Side-chain substitutions in a nanobody directed at an ArnR1-like protein

The surface covered by this binder runs from the end of one helix, across a glycine-rich turn, and along a second helix near the target's C-terminus. It offers exposed backbone, a tyrosine ring and leucine side chains, with charged residues around them. The target is an ArnR1-like winged helix-turn-helix domain-containing protein from Sulfolobaceae, and the sequence shown may be just one domain of it.

Target sequence: MRLPTLSVESSMTEIVSAKYKFLILLYQLGGEASWSEIFYKWRTSEISRYADELIAKGLVTDKWEKTKRIFQLTEKGNALVLKILEIENMVAQ

Starting nanobody (VHH, 118 residues): EVQLQESGGGLVQAGGSLRLSCAASGSILSKNNTGWYRQAPGKQREVVAVIYRSGSTGYVDSVKGRFTISRDNAKNTVYLQMNSLKPEDTAVYYCNVRYVNSFGRQEWGKGTLVTVSS

In silico complex, binder last:
């Protein structure tokens, strides 16, 4: 895990940013993506850990097709992505 | 070049319904993410609903239960069924395509005006 600079919020910001990135990547990849598709876009060894955390929170589900792990946004995950997009639209103005 | 053509906007009384359509040239809507956005006068454009390539859908809280996004792949068209309309739904509604695997490339329609009178 990469930590930003010295503040109490830095490690939380990094962790929240990583989960945010995972959710946005799923959105950008069409709402569903394999582990390999995410790894291609985001070269981190932590993909499974982030996915497992998001699954535990009900934001993502997974399924297996033979040896491929496929991630999918849940209804709750979709709602969160839409809130993130609202924030992006506000900032882009 | 892909063009998105919205239709179905108009004037409607509060409590009424409208169905917006977004037609695309080619089969791009089934291969990508499609969304409806809206912009009220003096406000920022905001997302309303999305339908993913996978067929999954998402809605903002203010429209959940009232609006339904759907896709007809044979007609290359995405719809937004808007029920129980309120004056705060008044806006120009835009269709948007966000291309999968294309560095966030987007296409926007020209918009269709929806006016909800009290």
């Amino acid at each position: 895990m990469r930590l930003p600079t010295l503040s109490v919020e830095s490690s939380m910001t990094e962790i929240v940013s990583a989960k945010y990135k995972f959710l946005i990547l799923l959105y950008q990849l069409g709402g569903e993506a394999s582990w390999s598709e995410i790894f291609y876009k985001w070269r981190t060894s932590e993909i499974s850990r982030y996915a497992d955390e998001l699954i535990a929170k009900g934001l993502v589900t997974d399924k297996w097709e033979k040896t491929k792990r496929i991630f999918q946004l849940t209804e709750k995950g979709n709602a969160l992505v839409l809130k993130i997009l609202e924030i992006e639209n506000m900032v882009a103005q | 070049e892909v063009q998105l053509q919205e239709s179905g906007g108009g004037l409607v009384q509060a409590g009424g319904s409208l169905r917006l359509s977004c037609a695309a040239s080619g089969s791009i809507l089934s291969k990508n993410n499609t969304g409806w956005y809206r912009q009220a006068p003096g406000k920022q454009r905001e997302v309303v609903a999305v339908i993913y390539r996978s067929g999954s859908t998402g809605y903002v809280d203010s429209v959940k239960g009232r609006f339904t996004i759907s896709r007809d792949n044979a007609k290359n068209t995405v719809y937004l069924q808007m029920n129980s309309l309120k004056p705060e739904d008044t806006a120009v509604y835009y269709c948007n395509v966000r291309y999968v695997n294309s560095f966030g490339r987007q296409e926007w329609g020209k918009g269709t005006l929806v006016t909800v009178s009290s």

Nothing here has been tested at the bench: all structures and effects on binding are computed. Residues are numbered sequentially along each chain, not by an antibody convention. Each mutant is made from, and compared with, the best design so far, called the template.

Mutant 1. The predicted effect of V100A on affinity is detrimental. In the template, Val100 of the binder's CDR3 rests against target Leu29. Alanine has two fewer methyl groups to offer this hydrophobic neighbour, which may explain the loss, but the mutant cannot be placed reliably enough to describe its contacts. Valine stays.

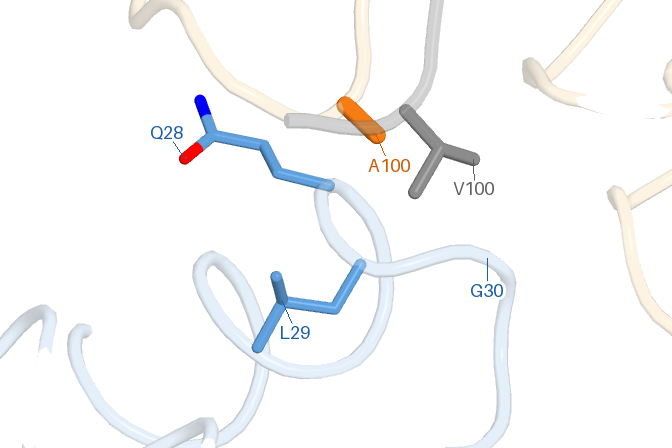
V100A beside target Gln28, Leu29 and Gly30, with the old side chain in gray, the new one in orange and target residues in blue. Here and below, any dashes link polar atoms that lie close in one sampled model; only those that persist from model to model count as bonds in the text.

Mutant 2. With N33D in CDR1, interaction with the target is expected to be disfavoured. Binder Asn33 forms a hydrogen bond to the backbone of target Tyr27. Aspartate has nearly the same shape, but it is charged and cannot donate a hydrogen bond, so it plausibly suits this spot less well. No dependable pose emerges, and the template is kept.

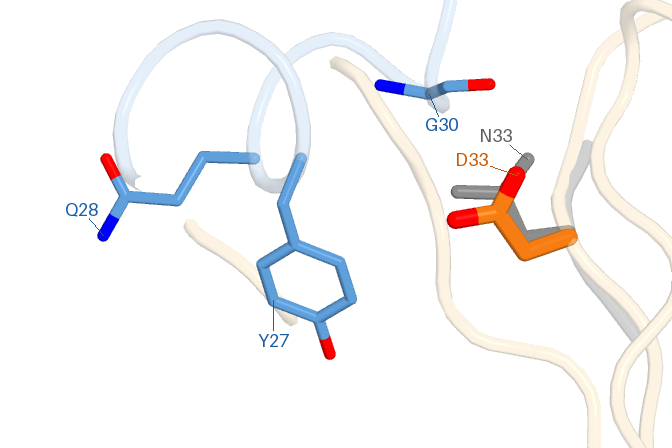
N33D with target Tyr27, Gln28 and Gly30.

Mutant 3. With S54T and G58Y together in CDR2, the modelled association seems to deteriorate. Binder Ser54 hydrogen-bonds to the backbone of target Gly30, while binder Gly58 only grazes target Asn78 and Leu82. Both substitutions add bulk, so crowding is possible, but the mutant's pose is uncertain and neither can be singled out. Both are discarded.

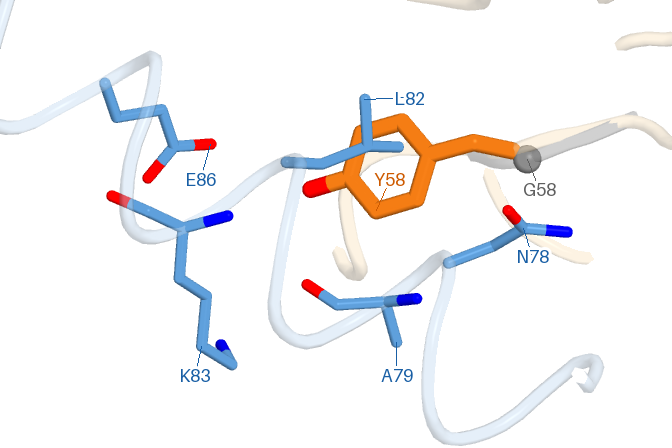
G58Y, with the mutant laid onto the template's pose, near target Asn78, Ala79, Leu82, Lys83 and Glu86.

Mutant 4. Y99T in CDR3 is predicted to do essentially nothing to binding. Neither the tyrosine nor the smaller threonine keeps a steady contact with the target, which is consistent with the ring being dispensable in this pose. The template retains Tyr99.

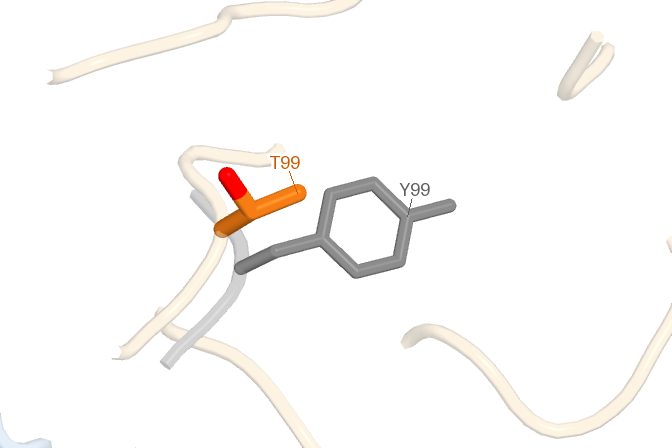
Y99T, with no target residue near enough to be drawn.

Mutant 5. The computed effect of R98K on affinity is strongly beneficial. Arg98 of CDR3 lies against target Tyr27 and hydrogen-bonds to it. Lysine gives up that bond but lies along Tyr27, Gln28 and Gly30, and the whole binder shifts. Binder Tyr37, in the framework, now hydrogen-bonds to target Tyr27, and binder Asn33 trades its backbone bond for contact with target Gly30. Binder Lys43 replaces Gln44 against target Gln93, and binder Val50 leaves target Leu82. Lysine keeps arginine's charge and most of its reach with a slimmer tip, which may permit this new seating. R98K enters the template.

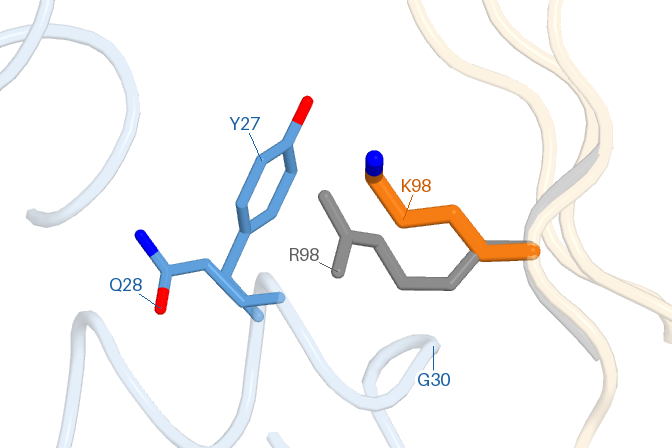
R98K, with the old binder laid onto the new pose, beside target Tyr27, Gln28 and Gly30.

Mutant 6. With F103L in CDR3, the modelled interaction is strongly disfavoured. Binder Phe103 sits against target Glu37 and Tyr40, and its backbone hydrogen-bonds to Glu37. Leucine preserves all of this and adds a backbone bond to target Lys41, so the local contacts do not explain the result. Elsewhere, binder Ser62 loses its hydrogen bonds to target Glu86, and binder Lys98 parts from target Gly30. A flat aromatic ring may simply fit beside Tyr40 better than a branched chain does. Phenylalanine stays.

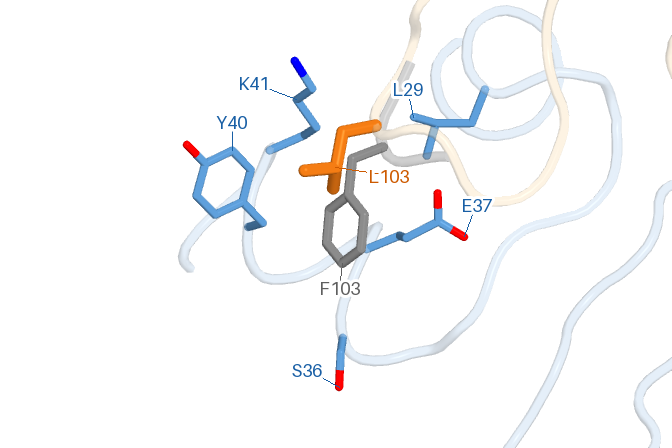
F103L among target Leu29, Ser36, Glu37, Tyr40 and Lys41.

Mutant 7. With Y52S in CDR2, the predicted association seems to weaken. Binder Tyr52 covers target Gly31 and Asn78 and hydrogen-bonds to the latter, whereas serine makes only a bond to the backbone of target Gly30. The binder also moves, recovering some contacts of the starting design but losing three that came with R98K: its Asn33 with target Gly30, Tyr37 with Tyr27, and Lys43 with Gln93. Serine is probably too short to span the gap from the turn to Asn78. The template is unchanged.

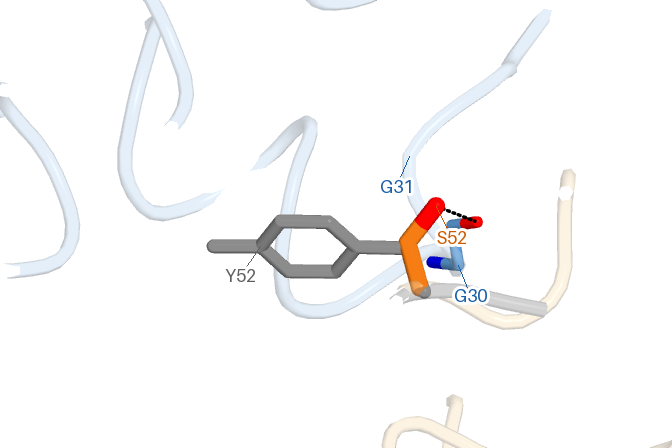
Y52S, with the old binder laid onto the new pose, next to target Gly30 and Gly31.

Mutant 8. K98S is predicted to reduce binding sharply. Where the binder's lysine runs along target Tyr27, Gln28 and Gly30, serine scarcely reaches Tyr27. The pose slips toward the starting arrangement, and binder Tyr37 loses its bond to target Tyr27. The advantage of lysine over arginine therefore seems to require length as well as a slim tip, and perhaps the charge too. Lys98 is kept.

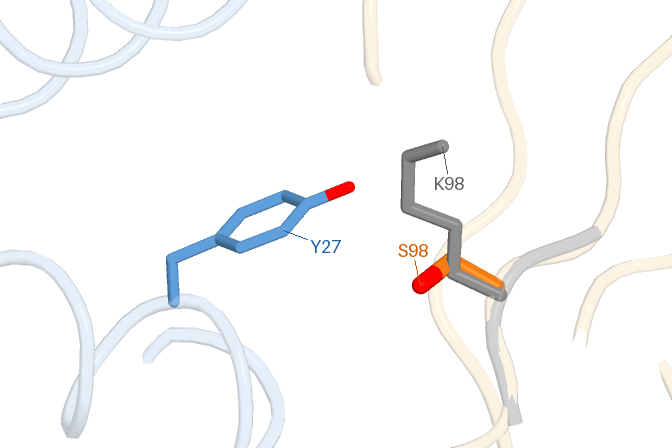
K98S, with the old binder laid onto the new pose, near target Tyr27.

Mutant 9. The expected effect of Y52R with G104N on affinity is detrimental. In CDR2, Arg52 contacts target Tyr27, Gly30, Gly31 and Asn78, but hydrogen-bonds to Tyr27 where the tyrosine bonded to Asn78. In CDR3, Gly104 brushes target Leu29 and Glu37, while Asn104 holds no steady contact. The binder shifts and forms new bonds to the backbone of target Gln28 and Leu29, yet loses the same three contacts as in mutant 7. Broader contact at one position evidently need not help, although the two substitutions cannot be judged separately. Neither is adopted.

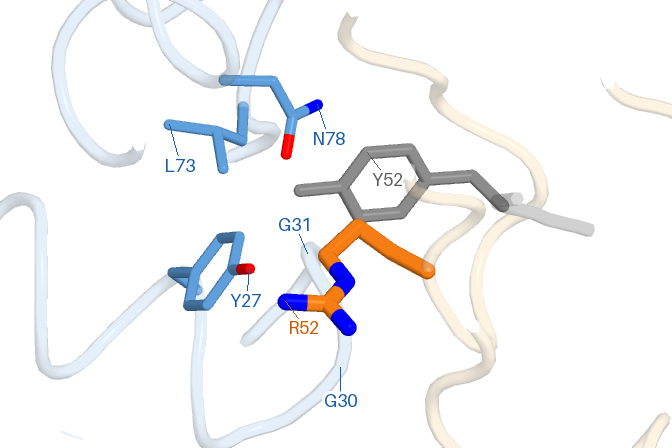
Y52R with target Tyr27, Gly30, Gly31, Leu73 and Asn78.

Mutant 10. With S102N in CDR3, interaction with the target is expected to be about the same. Serine and asparagine both hydrogen-bond to target Glu37 through their own backbone, so exchanging one small polar side chain for another plausibly matters little. Ser102 remains.

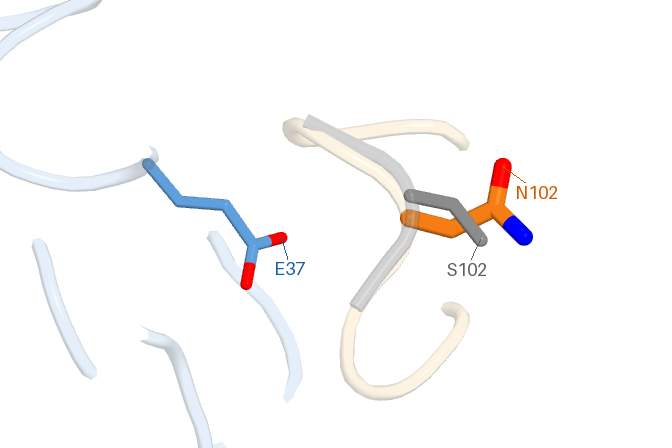
S102N beside target Glu37.

Mutant 11. With Y99W, the computed association seems to deteriorate markedly. Binder Tyr99 now lightly touches target Leu29, and tryptophan makes an equally marginal contact with target Gln28. These contacts explain little, but the pose changes and binder Tyr37 again loses its bond to target Tyr27, along with the Asn33 and Lys43 contacts. Since the smaller threonine is tolerated in the starting design, the larger ring may act indirectly, by disturbing CDR3 next to Lys98. The template keeps tyrosine.

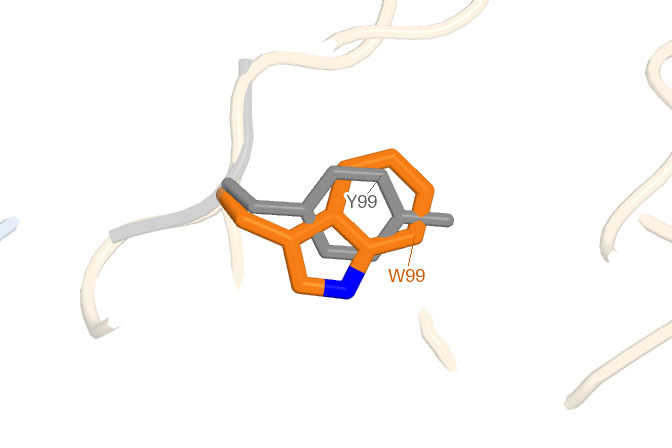
Y99W, with the old binder laid onto the new pose and no target residue within drawing range.

Mutant 12. N33L is predicted to enhance binding. In the template, binder Asn33 touches target Gly30 and no longer makes its original hydrogen bond. Leucine contacts both Gly30 and Tyr27, and binder Val100 also settles onto Gly30. Binder Lys98 loses contact with that glycine, and binder Ser62 loses a bond to target Glu86. A nonpolar side chain appears well suited to the tyrosine ring and the bare turn, in keeping with the poor result for aspartate. N33L is carried forward.

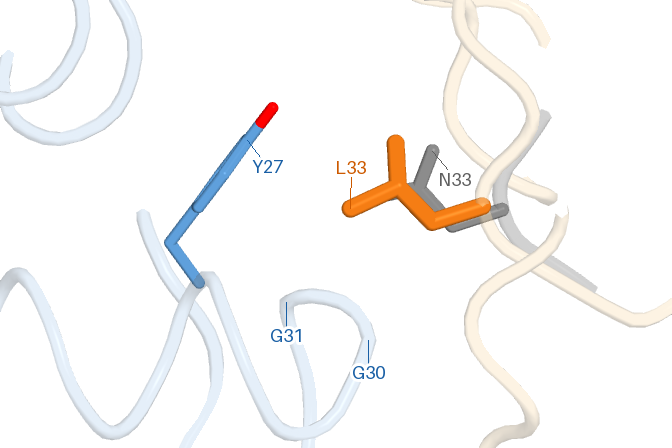
N33L against target Tyr27, Gly30 and Gly31.

Mutant 13. The modelled effect of R53N with N101R on affinity is beneficial. In CDR2, Arg53 forms a salt bridge with target Glu32, whereas Asn53 only skims Glu32 and Gln72. In CDR3, Asn101 hardly meets the target, but Arg101 lies across target Glu32, Ala33 and Ile70 and forms salt bridges with Glu37 and Glu65, despite the like charge of target Lys68 nearby. The pair in effect moves a positive charge to a place where it reaches more of an acidic patch. That is a likely source of the gain, though neither substitution is tested alone. Both join the template.

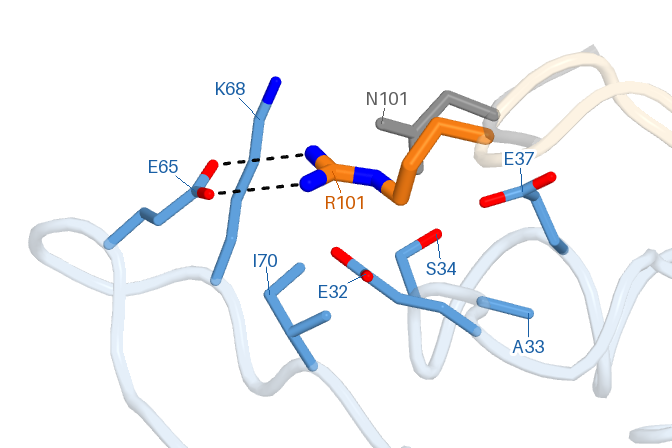
N101R among target Glu32, Ala33, Ser34, Glu37, Glu65, Lys68 and Ile70.

Mutant 14. With L33I, the predicted interaction is heavily disfavoured. Binder Leu33 touches target Tyr27 and Gly30, but isoleucine touches only Gly30. The two are isomers, so hydrophobicity alone cannot account for the difference. Isoleucine branches closer to the backbone, which probably keeps its bulk from reaching the ring. Leucine stays.

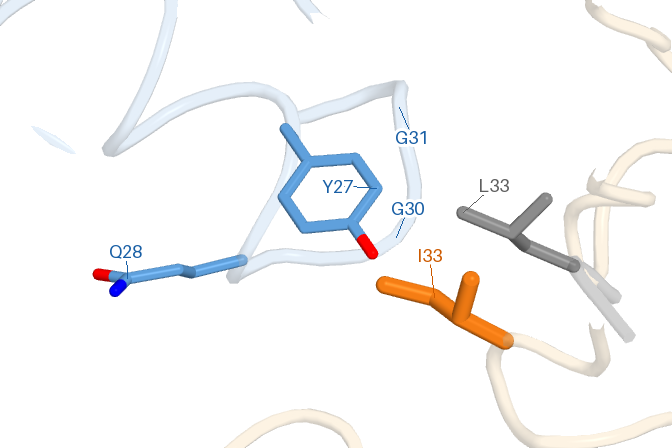
L33I with target Tyr27, Gln28, Gly30 and Gly31.

Mutant 15. With K98N and R101G together, the modelled association seems to weaken greatly. Binder Asn98 only brushes target Tyr27 and Gln28, against which the lysine rests. Binder Gly101 gives up the arginine's packing and salt bridges and merely grazes target Leu29. The result agrees with a need for long side chains at both CDR3 positions, but it does not show how the loss divides between them. The template stands.

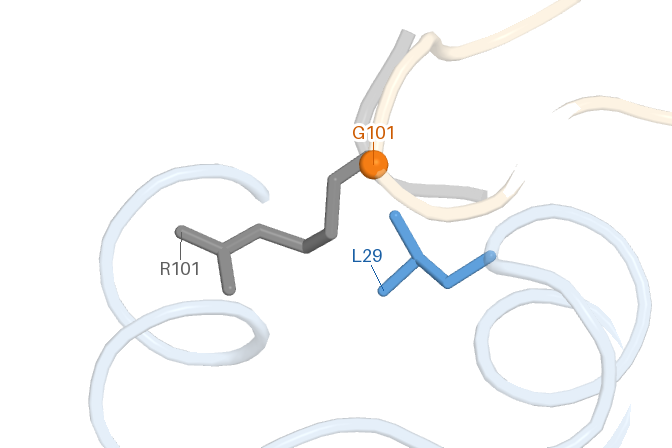
R101G, with the old binder laid onto the new pose, near target Leu29.

Mutant 16. G104P is predicted to reduce binding severely. Binder Gly104 makes only glancing contact with target Gln28 and Leu29, while proline presses on Leu29 and Lys41. Its neighbours in the loop lose ground, however: binder Phe103 gives up both its packing and its backbone bond with target Glu37, and binder Arg101 leaves target Ala33. Proline's rigid ring probably prevents a loop shape that glycine allows. Glycine is retained.

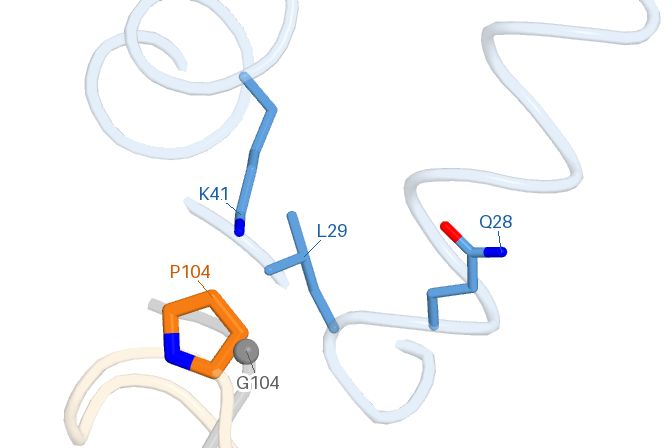
G104P beside target Gln28, Leu29 and Lys41.

The best design overall is mutant 13, which carries N33L, R53N, R98K and N101R. It is predicted to bind far better than the starting nanobody, and its interface is modelled with confidence.

Final sequence: EVQLQESGGGLVQAGGSLRLSCAASGSILSKNLTGWYRQAPGKQREVVAVIYNSGSTGYVDSVKGRFTISRDNAKNTVYLQMNSLKPEDTAVYYCNVKYVRSFGRQEWGKGTLVTVSS

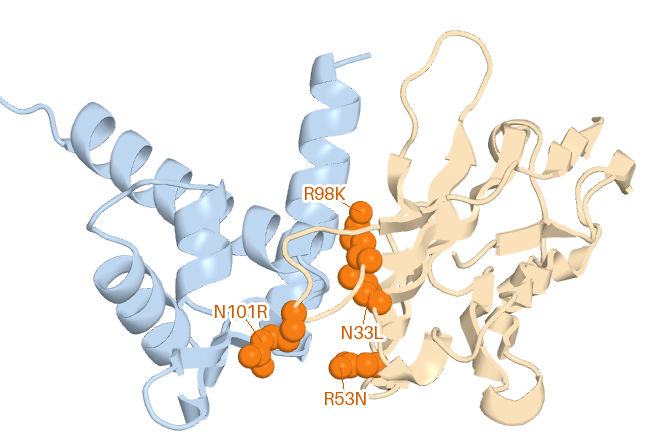
The whole final complex, with the target in pale blue, the binder in pale orange and the side chains that differ from the start as orange spheres.

For this target, the predictions favour a close fit around its Tyr27 and the Gly30–Gly31 turn. On the binder, that means leucine at 33, a long, slim lysine at 98, valine at 100, and Tyr37 placed to hydrogen-bond to the target tyrosine, with Tyr52 spanning from the turn to target Asn78. At the acidic patch formed by target Glu32, Glu37 and Glu65, they favour arginine at binder position 101, tested together with asparagine at 53. Binder positions 102 and 103 supply backbone bonds to target Glu37; the first accepts serine or asparagine, while the second prefers an aromatic ring against target Tyr40, followed by a flexible Gly104. Framework residues, including binder Lys43, Glu46, Val47, Val60 and Asp61, complete the modelled interface along the target's last helix, although no mutant tests them directly.

The predictions argue against aspartate or isoleucine at binder position 33, short side chains at 52, 98 or 100, tryptophan at 99, leucine at 103 and proline at 104. They also discourage buying a local contact at the cost of the binder's overall seating or the hold of CDR3 on target Glu37.